# Shaping a nanobody against an Actinomycetota cytoplasmic protein

The target is a cytoplasmic protein from Actinomycetota, or possibly one domain of it: MGRNDASSMGCTPNGSESTMTADDPLVTDPGHYRLLWENEHVRVLDYSDEPGDQTHPHHHPDSVMVTLTSFERQLTAGDRTAQVALDAGTAVWLAAQEHSGRNTGTTPTHTILIELKEATDTGVPTSVLGPSH

The starting nanobody is: ELQLVESGGGLVQAGGSLTVSCAASGRTISDYPMAWSRQAPGKERELVAGILRNGSTLYADTVKGRFTISRDNAKNTLYLQMNSLKPEDTAMYYCAATKPAIDIFSDDFDYWGQGTQVTVSG

Backbone model:
Amino acid sequence: MGRNDASSMGCTPNGSESTMTADDPLVTDPGHYRLLWENEHVRVLDYSDEPGDQTHPHHHPDSVMVTLTSFERQLTAGDRTAQVALDAGTAVWLAAQEHSGRNTGTTPTHTILIELKEATDTGVPTSVLGPSH
Amino acid sequence: ELQLVESGGGLVQAGGSLTVSCAASGRTISDYPMAWSRQAPGKERELVAGILRNGSTLYADTVKGRFTISRDNAKNTLYLQMNSLKPEDTAMYYCAATKPAIDIFSDDFDYWGQGTQVTVSG
């Protein structure tokens, strides 16, 4: 009875820590991206598809991608396109970007994407000493 | 200290083939993600092909199906086999290696060779 009801006196928590925008992969490609878990530092997504599948353009922040299967994909970011053939157990850096991808191989894609978050507060304690310029 | 020296460039007719090589010394190439980048006159340098420690590969779409990156760990040498060459493939070709992380669309590498010229005449 008195749990969150009693503490709802005008302080509204942020309803979603990962406020999803229209280019968020969970919005653009919900059949391929699933949220595994999230905290204040990272959001961890599971991605899967089958040969021939492709995504809409979507945005990732700075991320680490870890492959769980071997696959071939065509990746497109802006006017640049690359063909990648990655073996299972590969970890790669993915700088913040908007991209789309298509499975061009004969095996499923399965990856874990670890999206990095900006620090919300610096955590640096304010040490106030008298004025000193 | 990894050192990289390219060789095998030259003049080739359009439609022809050429293999360029990158001999490495000081370190074992199997420890590094490696790549071939190229720079045509008046153009920015671009990543052409990459190979990760586990053998995973990446190719720019402009060379896909025509170029093959490979390495021979016993000879400590990286290769780029170039087939169906076009005049737009004319460039200085650089061998490169990076620390363990690689960005799929970046050509920011820690170690570079001095390059070998490939000229495709039509």

All structures and outcomes here are computed rather than measured. Numbering runs sequentially along each chain, not by an antibody scheme, and residues are the binder's unless marked as the target's.

The site consists mostly of β-strands. CDR2 and framework residue D61 pair backbone to backbone with target T81, Q83 and A85, while CDR3 reaches target L75, W93 and Q97. Each mutant is built on the best design so far and compared with it.

## L to G at position 52, T to Q at 57, L to G at 58, F to Y at 105

L52 grazes target L86, T57 pairs with target A85, and L58 and F105 rest against target V84 and L75, respectively. The mutant is predicted to bind far worse, with no reliable pose. The glycines may remove nonpolar contact and loosen CDR2.

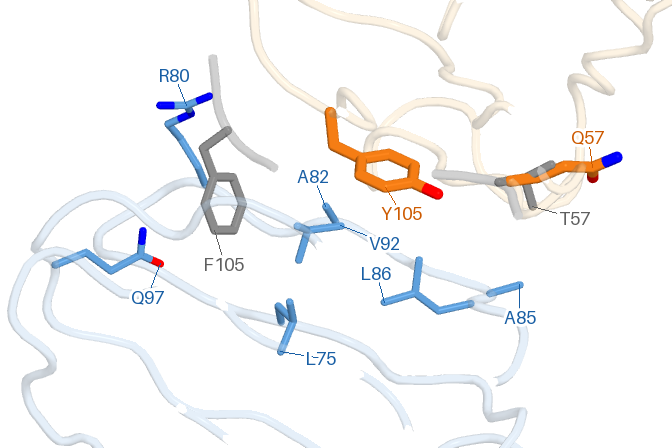
F to Y at 105 and T to Q at 57 near target L75 and A85, with old side chains gray, new ones orange and target residues blue. Here and below, any dashes link polar atoms that lie close in one sampled model; the description keeps to bonds found in a majority of the models.

## D to M at position 103

D103 lies against target W93. This substitution is predicted to be very harmful. No dependable complex emerges, and the contacts do not explain why.

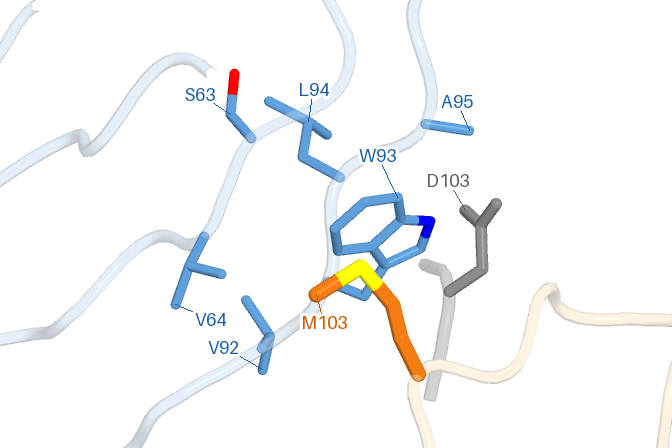
D to M at 103, overlaid on the earlier pose beside target W93.

## N to S at position 54, A to S at 101, I to S at 102

N54 hydrogen-bonds to target T90, A101 has no steady partner, and I102 pairs with the backbone of target W93. Predicted binding is much worse, and the placement uncertain. The shorter S54 may fall short of target T90.

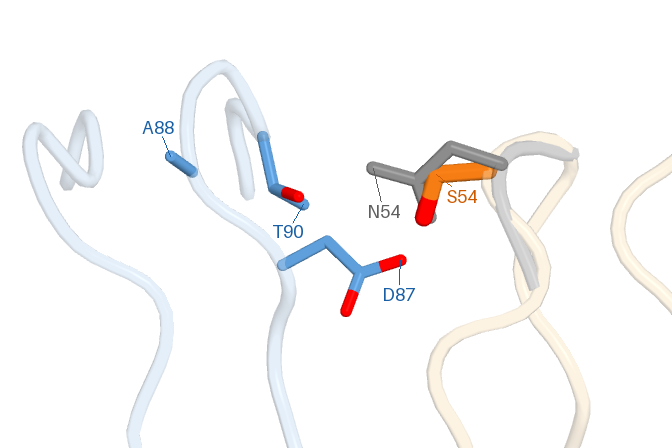
N to S at 54, overlaid near target D87 and T90.

## L to I at position 52, G to L at 55, S to I at 56, T to S at 57

L52 brushes the site and G55 makes no lasting contact. S56 and T57 hydrogen-bond to the backbones of target D87 and A85. The set is predicted to be severely damaging, leaving no clear pose. Isoleucine lacks serine's hydroxyl, and replacing glycine may strain the turn.

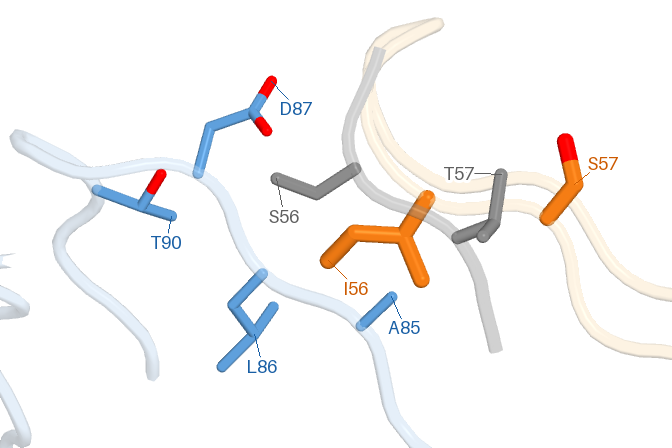
S to I at 56 and T to S at 57 beside target A85, L86 and D87.

## L to K at position 58

L58 sits against target V84. With lysine, the nanobody is predicted to bind far worse and cannot be placed reliably. A charge probably suits this nonpolar spot poorly.

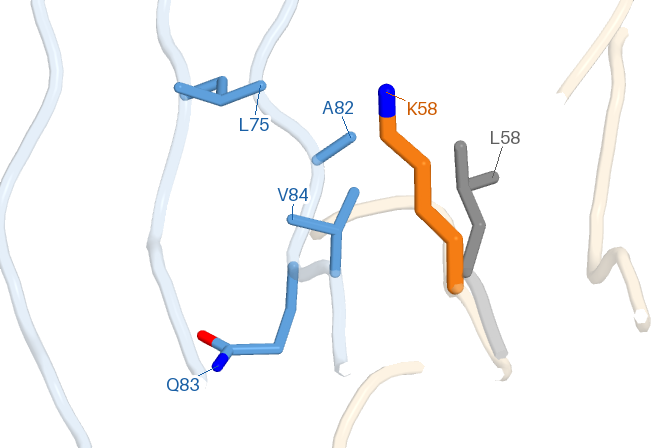
L to K at 58, overlaid near target V84.

## N to S at position 54, L to F at 58, I to G at 102, F to W at 105

The original residues meet target T90, V84, W93 and L75, in that order. Together the substitutions are predicted to be very harmful. The pose is unresolved, perhaps because larger rings crowd the interface or glycine slackens CDR3.

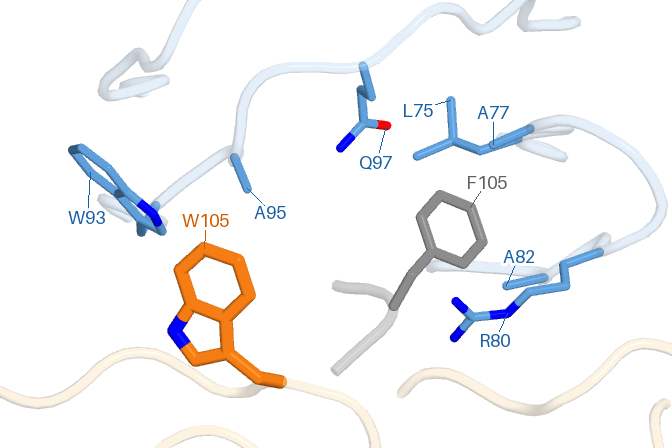
F to W at 105, overlaid near target L75 and Q97.

## N to S at position 54, A to G at 101, I to G at 102, F to W at 105

N54, I102 and F105 engage target T90, W93 and L75, while A101 lacks a stable contact. This mutant is predicted to bind much worse, without a convincing complex. Adjacent glycines could make CDR3 too flexible.

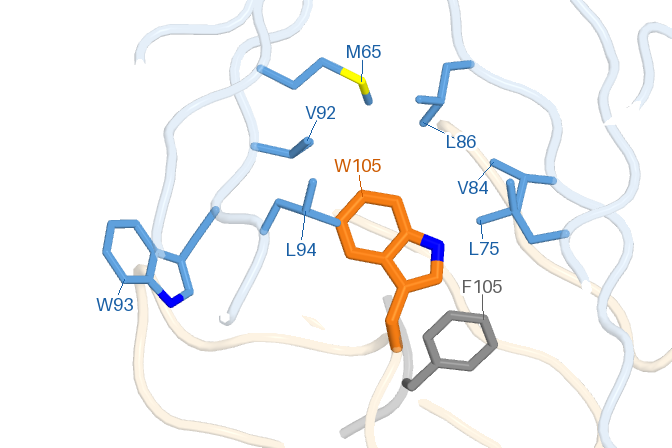
F to W at 105 with target L75, V92 and W93.

## N to L at position 54, Y to M at 59, I to M at 102, D to N at 103

N54 bonds to target T90, Y59 pairs with target Q83, and I102 and D103 meet target W93. The combination is predicted to be highly damaging, and no trustworthy pose results. Leucine cannot make asparagine's side-chain hydrogen bond, which may contribute.

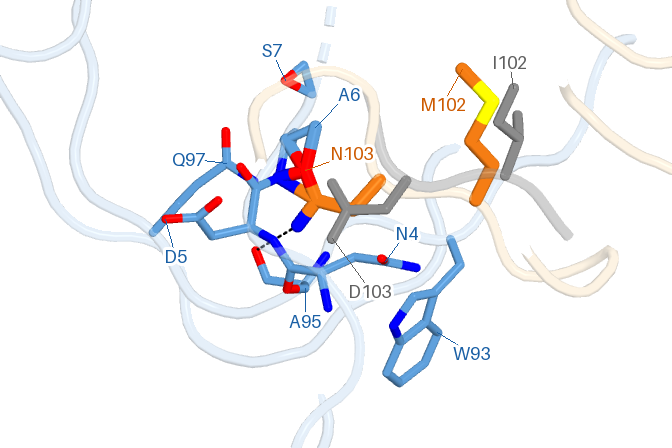
D to N at 103 and I to M at 102 with target W93 and A95.

## T to W at position 57, Y to N at 59, D to M at 103

T57 and Y59 pair with the backbones of target A85 and Q83, and D103 touches target W93. The mutant is predicted to bind better and replaces the start as the best design so far.

Both CDR2 pairings persist, and W57 now lies across target Q83 and A85. M103 rests on target W93, F105 gains target T81, and I102 loses its backbone bond. The broad indole plausibly reinforces the strand pairing, although its effect is not isolated. Since M103 alone was predicted to be harmful, context appears to matter.

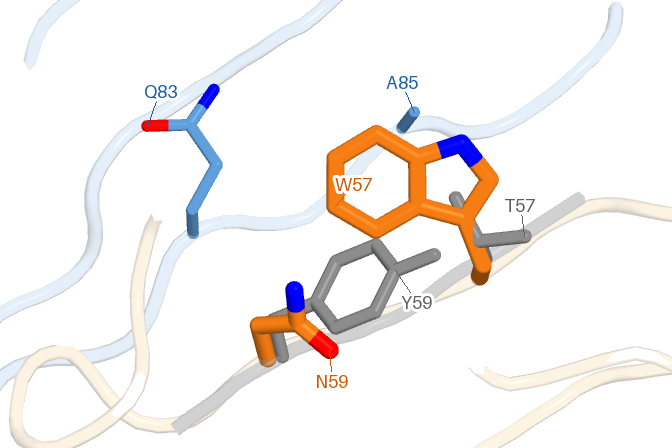
T to W at 57 and Y to N at 59 beside target Q83 and A85.

## N to T at position 54, S to V at 56, F to N at 105

N54 and S56 hydrogen-bond to target T90 and D87, and F105 now covers target A77, R80, T81 and A82. Predicted binding is far worse, with no settled pose. Losing both a hydroxyl and an aromatic ring is a likely cause.

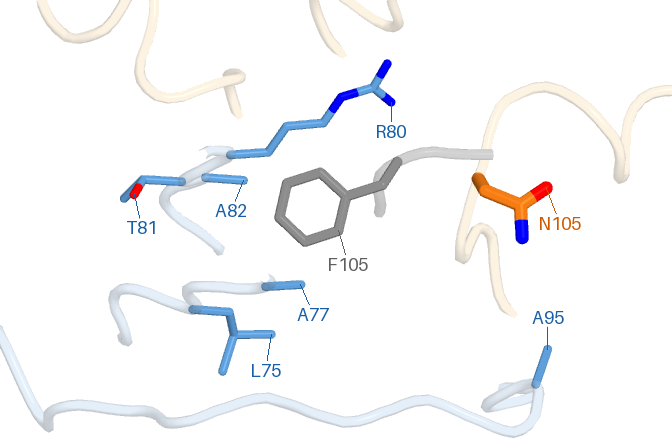
F to N at 105, overlaid near target A77, R80 and A82.

## W to T at position 57, L to F at 58, N to Y at 59, M to N at 103

W57, L58 and N59 run along target Q83 to A85, and M103 contacts target W93. These substitutions are predicted to be very damaging. Backbone pairing survives and F58 still meets target V84, but T57 lacks the indole's packing and N103 only skims target A95. That lost surface probably matters.

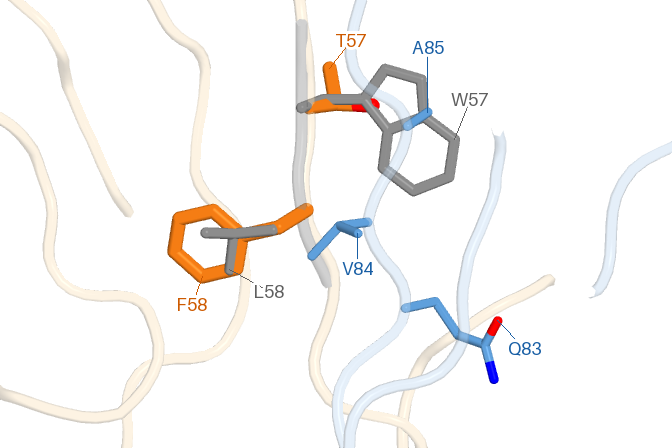
W to T at 57 and L to F at 58 along target Q83, V84 and A85.

## S to G at position 56, L to I at 58, M to D at 103, F to Y at 105

The outgoing residues lean on target L86, V84, W93 and the patch around target A82, respectively. The mutant is predicted to bind far worse. I58 holds target V84, but G56, D103 and Y105 make only glancing contact, suggesting that the cost lies with them.

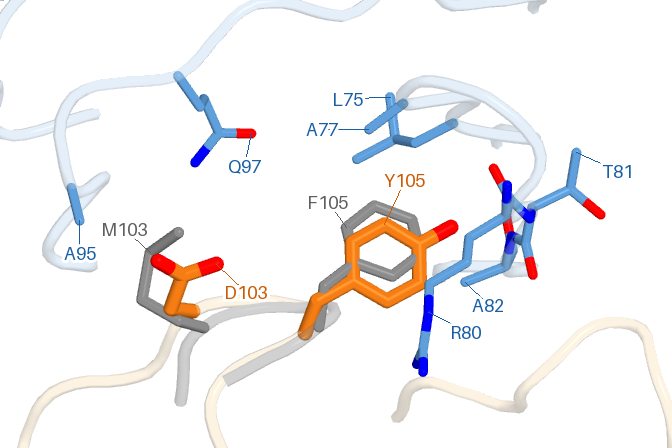
F to Y at 105 and M to D at 103 near target L75, R80 and Q97.

## I to E at position 102

At this stage I102 only brushes target W93. Glutamate is predicted to be helpful and is carried forward.

E102 lies against target V92 and restores the backbone bond to target W93. I104 shifts from target L75 to target L86 and V92, while F105 releases target R80 and T81. Any residue in this series could supply that backbone bond, so glutamate, which lacks isoleucine's β-branch, may act by letting the loop settle differently.

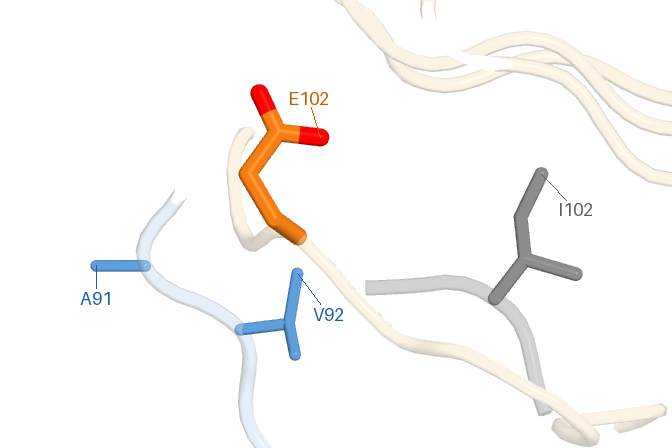
I to E at 102 beside target A91 and V92.

## I to L at position 29, A to S at 101, D to W at 107

I29, in CDR1, and A101 have no steady partners, whereas D107 forms a salt bridge with target R80. The set is predicted to be harmless but brings no clear gain, and is not kept. S101 grazes target W93, W107 finds no lasting contact, and L58 leaves target A82. The salt bridge seems dispensable.

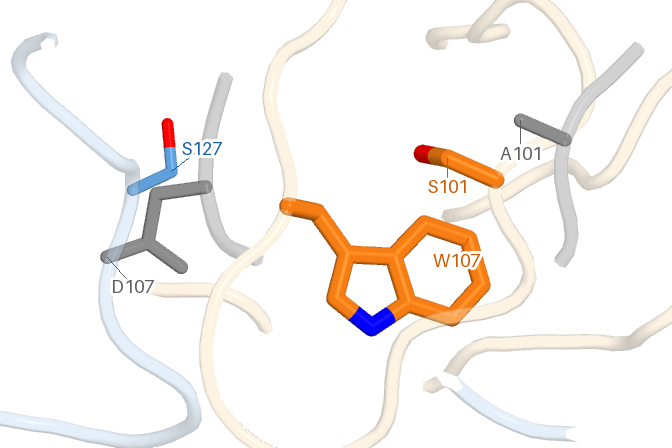
D to W at 107 and A to S at 101, with target S127.

## I to L at position 29, L to I at 58, T to S at 98, D to W at 107

L58 touches target A82 and V84, D107 bridges to target R80, and neither I29 nor T98 has a stable contact. This combination is predicted to be advantageous and becomes the best design so far.

I58 keeps target V84, while the other new residues make no steady contact. I104 trades target L86 for target L75, and F105 regains target R80. Comparison with the previous mutant points toward I58 or S98 without separating them. Isoleucine favors strands, and S98 might adjust CDR3 indirectly.

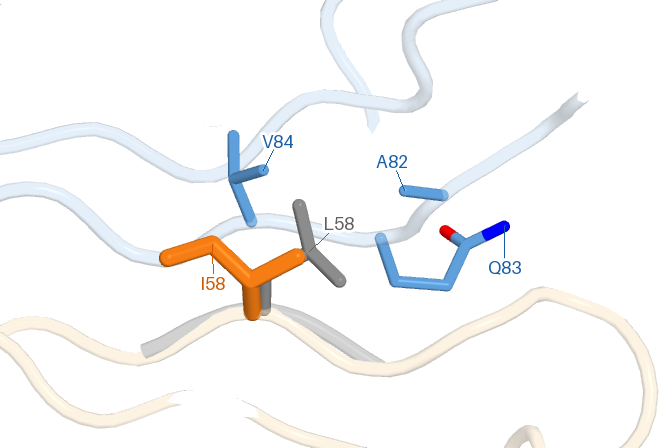
L to I at 58 beside target A82 and V84.

## W to L at position 57, I to Q at 58, F to E at 105

W57 and I58 cover target Q83 to A85, and F105 nestles among target L75, A77, R80 and A82. The mutant is predicted to bind much worse and has no credible pose. Glutamine and glutamate probably match these largely nonpolar surfaces poorly.

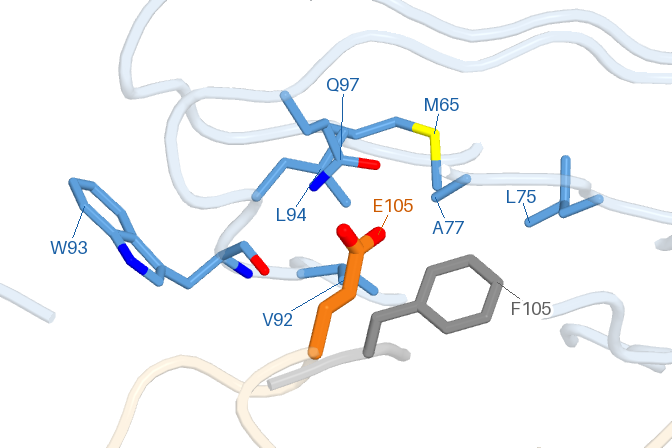
F to E at 105, overlaid near target L75 and A77.

## W to T at position 57, I to L at 58, N to Y at 59, E to I at 102

W57, I58 and N59 follow target Q83 to A85, while E102 engages target V92 and W93. Reverting them is predicted to be very harmful. CDR2 stays paired and L58 reaches target A82 and V84, but the indole's packing and the backbone bond at 102 disappear, which likely explains the drop.

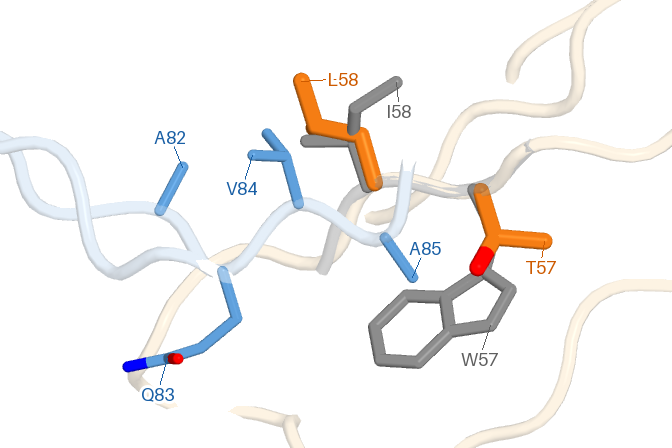
W to T at 57 and I to L at 58 along target A82 to A85.

## W to T at position 57, I to L at 58, E to I at 102, W to D at 107

W57, I58 and E102 contact target A85, V84 and V92, and W107 has no regular partner. Predicted binding is far worse, with the placement uncertain. Keeping N59 apparently cannot make up for these reversions.

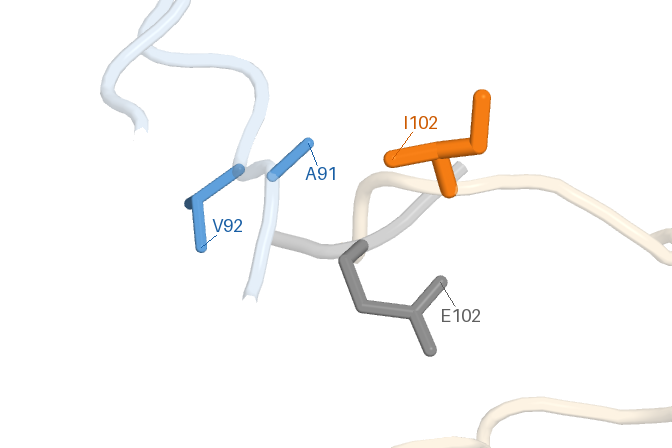
E to I at 102, overlaid near target A91 and V92.

## The final design and what the target favors

The best design overall is: ELQLVESGGGLVQAGGSLTVSCAASGRTLSDYPMAWSRQAPGKERELVAGILRNGSWINADTVKGRFTISRDNAKNTLYLQMNSLKPEDTAMYYCAASKPAEMIFSWDFDYWGQGTQVTVSG

It carries L29, W57, I58, N59, S98, E102, M103 and W107. It is predicted to bind far better than the start, with a confidently modelled interface.

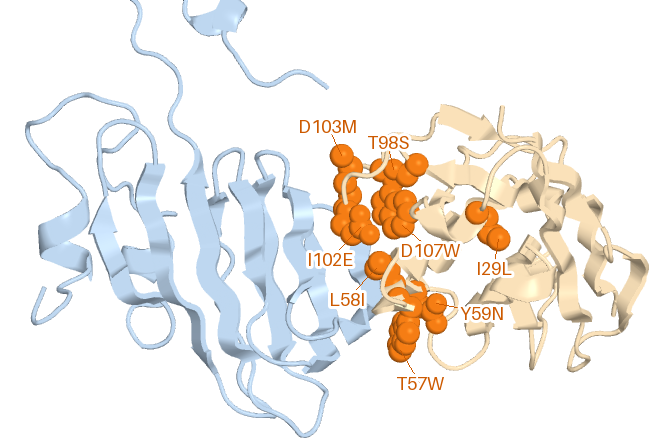
The final complex, with the target pale blue, the binder pale orange and substituted side chains as orange spheres.

The predictions favor backbone pairing along target T81 to A85, reinforced by a broad aromatic at 57 and an aliphatic side chain at 58 against target V84. Small polar N54 and S56 supply hydrogen bonds nearby, and framework D61 and K64 add contacts that remain untested.

In CDR3, they favor glutamate at 102, with its backbone paired to target W93, and nonpolar I104 and F105 around target L75. Methionine suits 103, though only in designs that also carry W57 and N59.

The predictions argue against a charge at 58. Less directly, because the substitutions came in groups, they also disfavor new glycines in the contact loops, smaller replacements for W57, and polar or bulkier replacements for F105.